The target is a PadR family transcriptional regulator from a Candidatus Bathyarchaeota archaeon.

Target sequence, possibly one domain of the protein: MSGEERLVKATIRGLSRAIILWLLLGEGMSGYKLTKEMRRITGQPYTPGVIYPLLYELEEKRLIIGEWMQKGRRKLKHYSITDEGRKVLNNIRGALEKPIKDLLMDLIE

Starting nanobody, numbered sequentially rather than by an antibody scheme: QVQLVESGGGLVQAGGSLRLSCAASGSISSFLFMGWYRQAPGKQREVVATSFRVGILLYADSVKGRFTISRDNDKNTVDLQMNNLKPEDTADYYCRAFNFDGGGDPLDYWGQGTQVTVSS

Predicted structure:
């Protein structure tokens, strides 16, 4: 992977925790579904090896709760956002609000 | 203060279609997301579909390919087109809208629900 490709990937991945929390606002989901949705939404090659360390960190900080649930014949860990997770996401939103939001919009548009 | 009013529920034969509509008393473009949820008798409420303000759509695996969520910012509605309905889709369907207020507290609005019954 070139240094340029690594820098682009790192920039997008720096938003991963916020995007995970944001997706979990609407519904709880498994790490497998989160990996799929992160790939679809960002266009980046998220893998379980990238996603699960982020989930462990968020769970350790009590921003999400993981619960084992029976899905057919298998157990899947299902993640839900907590009240603290919503507060942190709102703080991230506030920290990104002007001038960072305006800078990014100027860069992209 | 936002009010959400669902409509479009009813009795339908398996394989049929229904369109649910959620009318909001204010601009839906301000909400971070809106969504449809359902609760069958004796079961926990579950997400059906979520529409984020930025155009990202999420669907429960059980309805993917059969249900379509859409929003009309001019009419302030969020609709759920339900095709190829199955008896297991029988439930009360609820509309939800979510945002943070200026102080960062959740603003979480739910409608009263509309009942969908799918007969075999």
């Amino acid at each position: 992977m070139s240094g340029e490709e690594r820098l682009v990937k790192a920039t997008i991945r720096g938003l991963s925790r916020a995007i995970i929390l944001w997706l979990l606002l609407g519904e709880g989901m498994s790490g497998y579904k989160l990996t799929k949705e992160m790939r679809r939404i960002t266009g980046q090659p998220y893998t379980p090896g990238v996603i699960y360390p982020l989930l462990y960190e968020l769970e350790e900080k009590r921003l999400i709760i993981g619960e084992w649930m029976q899905k057919g014949r298998r157990k899947l860990k299902h993640y839900s956002i907590t009240d603290e997770g919503r507060k942190v996401l709102n703080n991230i939103r506030g920290a990104l609000e002007k001038p960072i939001k305006d800078l990014l919009m100027d860069l992209i548009e | 203060q936002v009010q959400l009013v669902e409509s479009g529920g009813g009795l339908v034969q398996a394989g049929g279609s229904l369109r649910l509509s959620c009318a909001a008393s204010g601009s839906i473009s301000s909400f971070l997301f809106m969504g449809w949820y359902r609760q069958a008798p004796g079961k926990q409420r579950e997400v059906v579909a979520t529409s984020f303000r930025v155009g990202i759509l999420l669907y429960a695996d059980s309805v993917k390919g059969r249900f379509t969520i859409s929003r009309d910012n001019d009419k302030n509605t969020v609709d759920l087109q339900m095709n190829n309905l199955k008896p297991e889709d029988t439930a009360d369907y609820y509309c939800r809208a979510f945002n943070f207020d200026g102080g960062g507290d959740p603003l979480d609005y739910w409608g009263q629900g509309t009942q969908v019954t799918v007969s075999s």

All structures and changes in binding described here are computed predictions, and none has been confirmed by measurement.

## Step 1: F33Y

The F33Y variant, modelled in complex with the target, is seemingly a weaker binder than the starting design, which serves as the first reference. In the binder's CDR1, Phe33 rests against target Leu25 and Gly26. Tyrosine adds only a hydroxyl, yet the variant cannot be placed reliably on the target. One inference is that this spot does not welcome a longer, more polar ring. Phe33 stays.

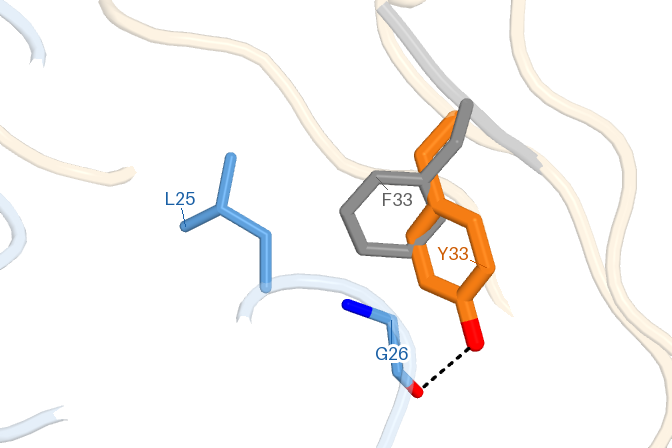
The F33Y edit, with the old side chain in gray, the new one in orange, and target Leu25 and Gly26 in blue. Only one of the repeated predictions is pictured each time, with dashes for its possible hydrogen bonds; the text counts only contacts that most of the models share.

## Step 2: I56Y

Following I56Y, the complex shows essentially unchanged predicted binding. Binder Ile56, in CDR2, touches target Trp22 and Ile41. Tyrosine keeps both contacts, reaches target Leu23 and Arg40, and forms hydrogen bonds with Arg40 and with the side chain and backbone of Glu37. The added contacts bring no clear benefit, perhaps because these polar groups must give up water to make them. The edit is not kept.

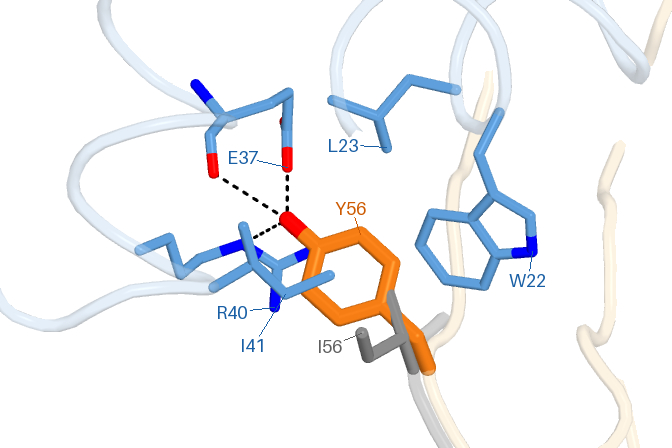
The I56Y edit beside target Trp22, Leu23, Glu37, Arg40 and Ile41.

## Step 3: F33S

In the case of F33S, predicted binding suffers. Serine replaces the ring that covers target Leu25 and Gly26 with a small polar group, and no dependable model of the complex results. Taken with the tyrosine edit, this suggests that binder position 33 needs a nonpolar surface. The reference is unchanged.

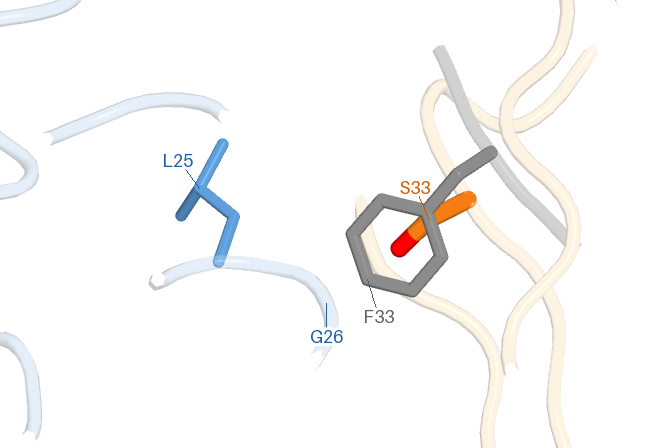
The F33S edit beside target Leu25 and Gly26.

## Step 4: F100S

The F100S edit registers a drop in predicted affinity. Binder Phe100, in CDR3, lies against target Arg86 and Asn90. Although both are polar, their methylene groups and flat ends offer surfaces for a ring to cover. Serine probably forfeits this packing, though the variant's placement is too uncertain to show it. Phe100 stays.

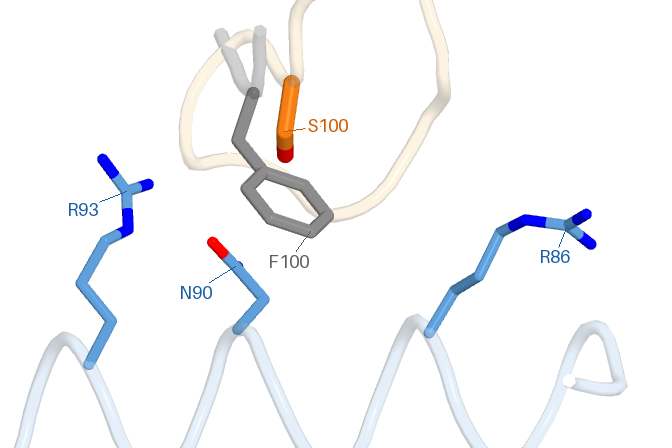
The F100S edit with target Arg86, Asn90 and Arg93.

## Step 5: T50P

With T50P in place, the binder is predicted to underperform the reference. Binder Thr50, in CDR2, only grazes target Gly26, so little direct contact is at stake, but the proline variant has no well-defined bound position. Proline removes a backbone hydrogen-bond donor and restricts the chain, so it may distort the strand that supports CDR2. The edit is dropped.

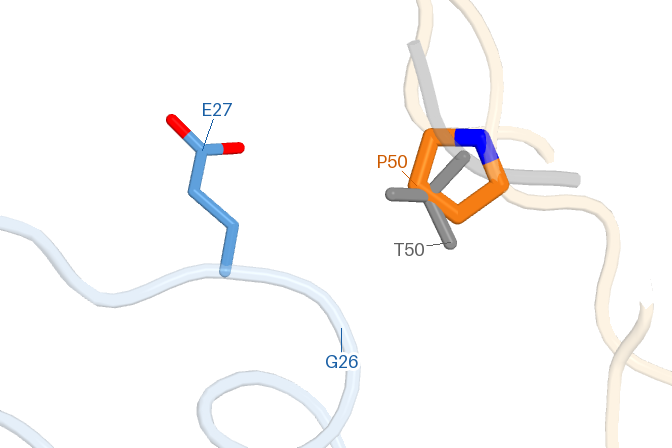
The T50P edit near target Gly26 and Glu27.

## Step 6: L32F

Modelled with the target, the L32F variant appears to be a weaker binder. Leu32, in the binder's CDR1, leans on target Trp22. Phenylalanine could in principle stack on that ring, but the prediction gives no trustworthy arrangement of the two proteins. The larger, stiffer side chain may not fit where leucine does. Leu32 is retained.

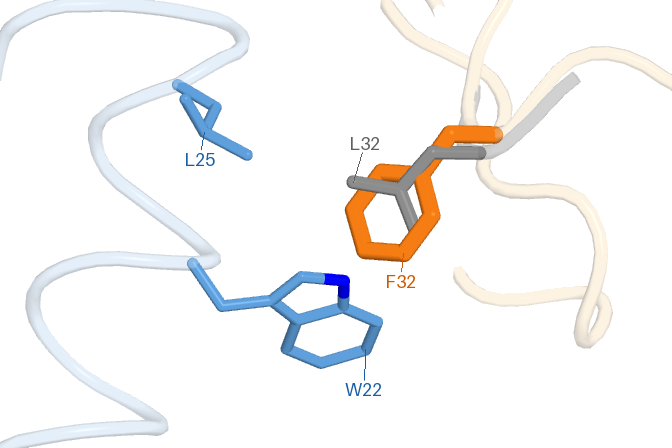
The L32F edit beside target Trp22 and Leu25.

## Step 7: F33L

Following F33L, the complex shows improved predicted binding. Where binder Phe33 touches target Leu25 and Gly26, leucine touches only Leu25. Its neighbours gain, however: binder Thr50 now packs against target Gly26, and binder Arg96 donates a hydrogen bond to the backbone of target Leu25. A smaller side chain that remains hydrophobic plausibly lets the surrounding surfaces settle closer together. The F33L design becomes the reference.

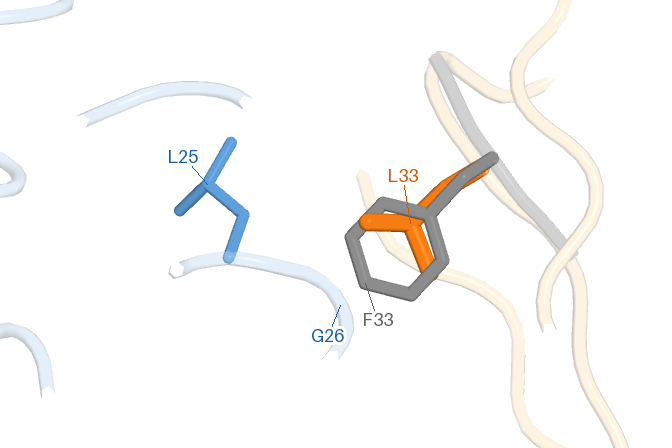
The F33L edit beside target Leu25 and Gly26.

## Step 8: F100I

As for F100I, predicted binding suffers badly. In the new reference, binder Phe100 spans target Arg86, Asn90 and Arg93 along one face of a helix. The isoleucine variant cannot be positioned with confidence. Hydrophobicity alone seems insufficient here, since a short, branched side chain lacks the reach and flat face of a phenyl ring. The edit is discarded.

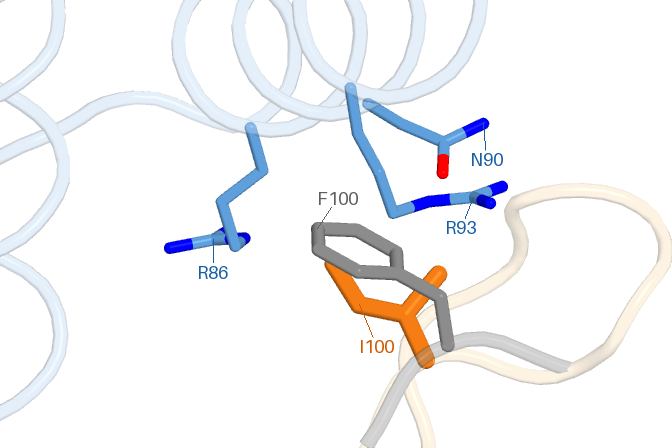
The F100I edit with target Arg86, Asn90 and Arg93.

## Step 9: R96W

The R96W edit registers a large rise in predicted affinity. At this CDR3 position, arginine's hydrogen bond to the backbone of target Leu25 gives way to tryptophan packing against the same residue. Binder Leu32 and Leu33 gain contact with target Trp22, and binder Pro106 with target Arg86. In exchange, binder Tyr37 loses its hydrogen bond to the backbone of target Gly26, and binder Val54 and Ile56 leave Trp22.

The likely advantage is that a broad ring covers the nonpolar Leu25 better than a charged group does, though the wider rearrangement may contribute too. The reference is now F33L/R96W.

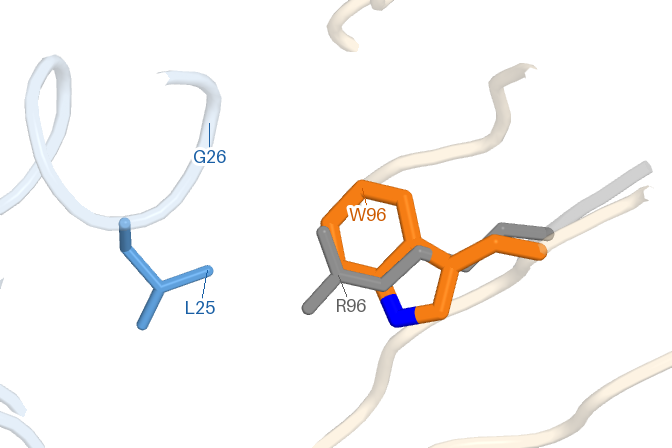
The R96W edit beside target Leu25 and Gly26.

## Step 10: F100W

With F100W in place, the binder is expected to bind less well than the reference. Binder Phe100 now rests on target Asn90 and Arg93. Tryptophan keeps these, adds target Leu25 and Leu89, and forms a hydrogen bond to the backbone of Arg86. Meanwhile, binder Leu32 and Leu33 both lose target Trp22. The bigger ring may win its local contacts at the expense of CDR1 packing. Phe100 is retained.

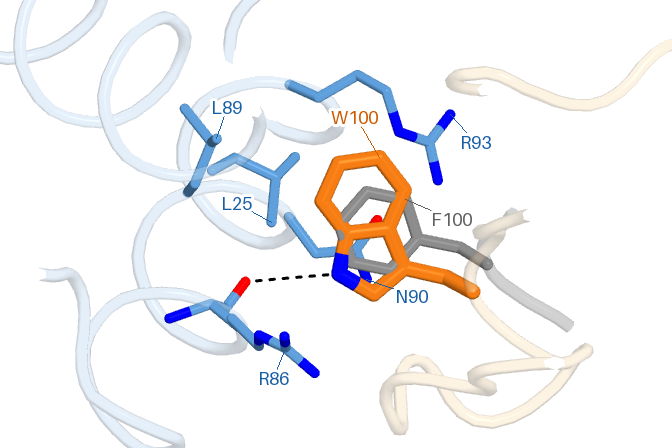
The F100W edit among target Leu25, Arg86, Leu89, Asn90 and Arg93.

## Step 11: F98Y

The modelled F98Y variant is seemingly a weaker binder. Binder Phe98, in CDR3, sits against target Leu25. Tyrosine holds that contact and also reaches target Arg86, but binder Leu33 parts from target Trp22. Accommodating the hydroxyl may disturb the nonpolar packing nearby. The reference stands.

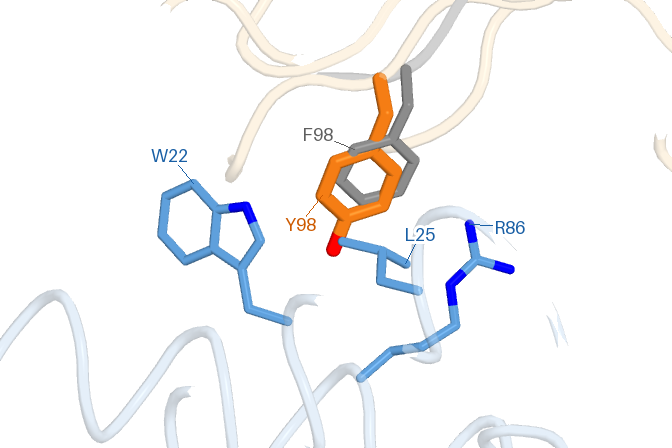
The F98Y edit with target Trp22, Leu25 and Arg86.

## Step 12: L33R

Following L33R, the complex shows impaired predicted binding. Binder Leu33 contacts target Trp22 and Leu25, whereas arginine lies along Trp22 and hydrogen-bonds to its backbone, abandoning Leu25. Binder Thr50 loses both its packing and its hydrogen bond at target Gly26, whose backbone bonds to binder Tyr37 instead. Binder Leu58 trades target Glu27 for Leu23, and binder Phe98 gains Trp22. These exchanges apparently fail to offset placing a charge on a hydrophobic patch. Leu33 stays.

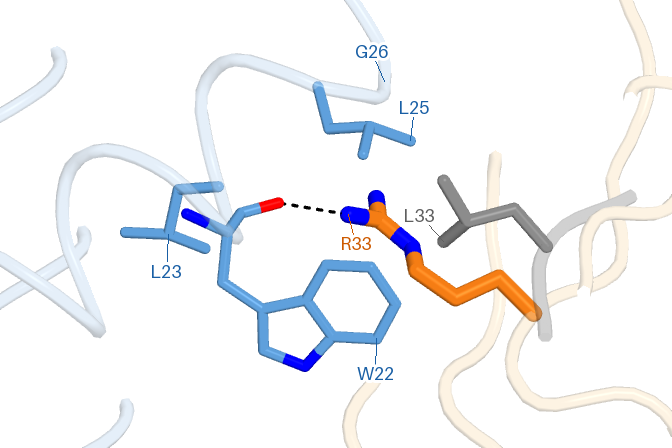
The L33R edit beside target Trp22, Leu23, Leu25 and Gly26.

## Step 13: L58I

In the case of L58I, computed binding declines. Binder Leu58, in CDR2, fits against target Gly26, Glu27 and Glu37. Isoleucine keeps Glu27 and picks up target Met29, but loses Gly26 and Glu37. Because the two side chains are isomers, the difference probably lies in shape: isoleucine branches closer to the backbone. The edit is not kept.

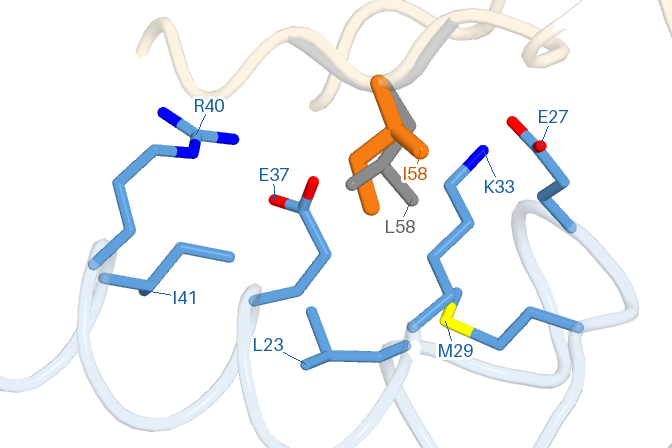
The L58I edit with nearby target residues, including Glu27, Met29 and Glu37.

## Step 14: V54T

The V54T edit registers a rise in predicted affinity. Neither valine nor threonine at this CDR2 position makes a persistent contact with the target, so the contacts do not explain the gain. A hydroxyl in place of a methyl might suit an exposed loop, but that is conjecture. The edit is carried forward, making F33L/V54T/R96W the reference.

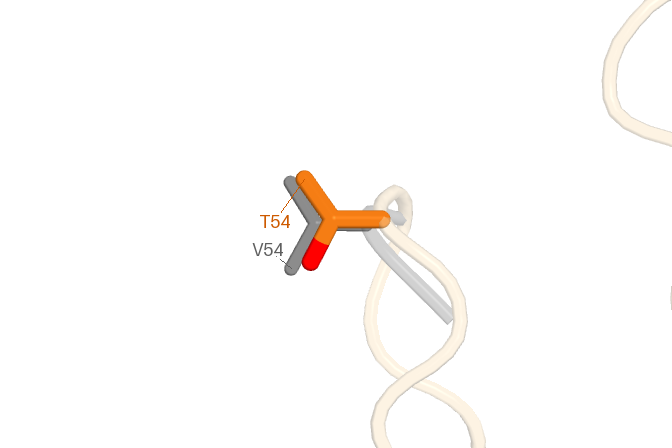
The V54T edit, with no target residue close enough to be drawn.

## Step 15: L58I with Thr54 present

With L58I in place, the binder is predicted to fall short of the updated reference. Isoleucine again keeps target Glu27 and loses Gly26 and Glu37, this time touching Ile41. Packing is also lost between binder Asp61 and target Lys33, and between binder Trp96 and target Leu25. The same outcome in two backgrounds strengthens the inference that leucine's shape matters. Leu58 stays.

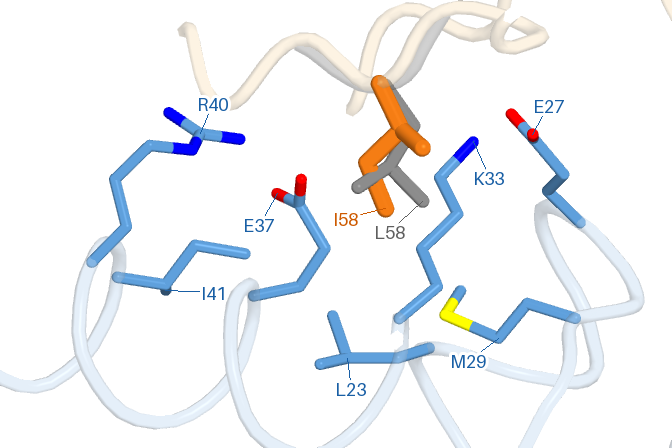
The L58I edit with nearby target residues, including Glu27, Glu37 and Ile41.

## Step 16: F100W with Thr54 present

The F100W variant, modelled in complex with the target, appears to be a far weaker binder than the reference. Tryptophan keeps phenylalanine's contacts with target Asn90 and Arg93 and adds Trp22 and Leu89, while binder Phe52 gains target Gly26. However, binder Trp96 comes away from target Leu25, and binder Asp61 no longer packs against target Lys33. As in step 10, extra bulk seems to displace more useful contacts elsewhere. The edit is discarded.

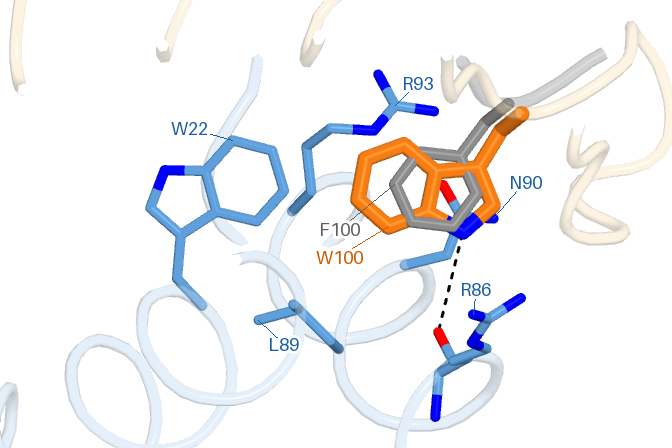
The F100W edit among target Trp22, Arg86, Leu89, Asn90 and Arg93.

## The resulting design and what the target favors

The best design overall is F33L/V54T/R96W. It is predicted to bind far better than the starting nanobody, and its interface is modelled with moderate confidence.

Final sequence: QVQLVESGGGLVQAGGSLRLSCAASGSISSFLLMGWYRQAPGKQREVVATSFRTGILLYADSVKGRFTISRDNDKNTVDLQMNNLKPEDTADYYCWAFNFDGGGDPLDYWGQGTQVTVSS

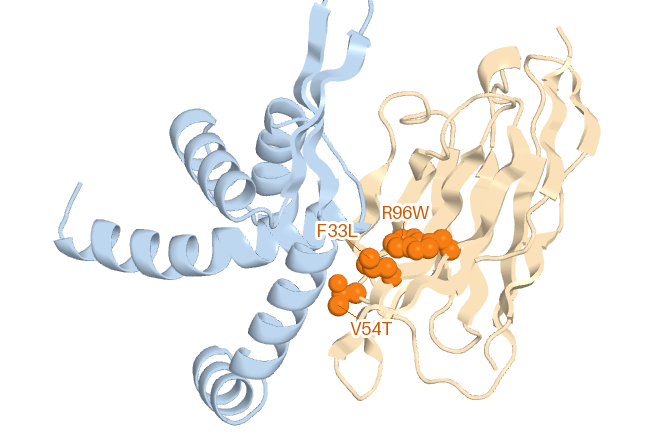
The whole final complex, with the target in pale blue, the binder in pale orange and the side chains that differ from the start as orange spheres.

The predictions favor a binder that covers target Trp22 and Leu25 with well-fitted nonpolar side chains. On the binder, that means leucine at 32 and 33, tryptophan at 96 and phenylalanine at 98. Size is specific to each position: 33 does better with leucine than with a ring, whereas 96 benefits from a large one. Binder position 100 favors phenylalanine against target Asn90 and Arg93, and position 58 favors leucine against target Gly26, Glu27 and Glu37. Threonine is preferred to proline at 50, where it hydrogen-bonds to the backbone of target Gly26, and to valine at 54, for reasons the contacts do not reveal.

Polar contacts surround this core in the final model. Binder Asp61 and Asp108 form salt bridges with target Lys33 and Arg86, and the backbones of binder Leu57, Tyr59 and Gly104 hydrogen-bond to target Arg40, Lys33 and Asn90, respectively. No edit tests these directly.

The predictions disfavor polar or charged side chains at binder position 33, phenylalanine at 32, tyrosine at 98, isoleucine at 58, and serine, isoleucine or tryptophan at 100. More broadly, they favor preserving the fit of the binder's hydrophobic core around target Trp22 and Leu25 over adding contacts at any one position.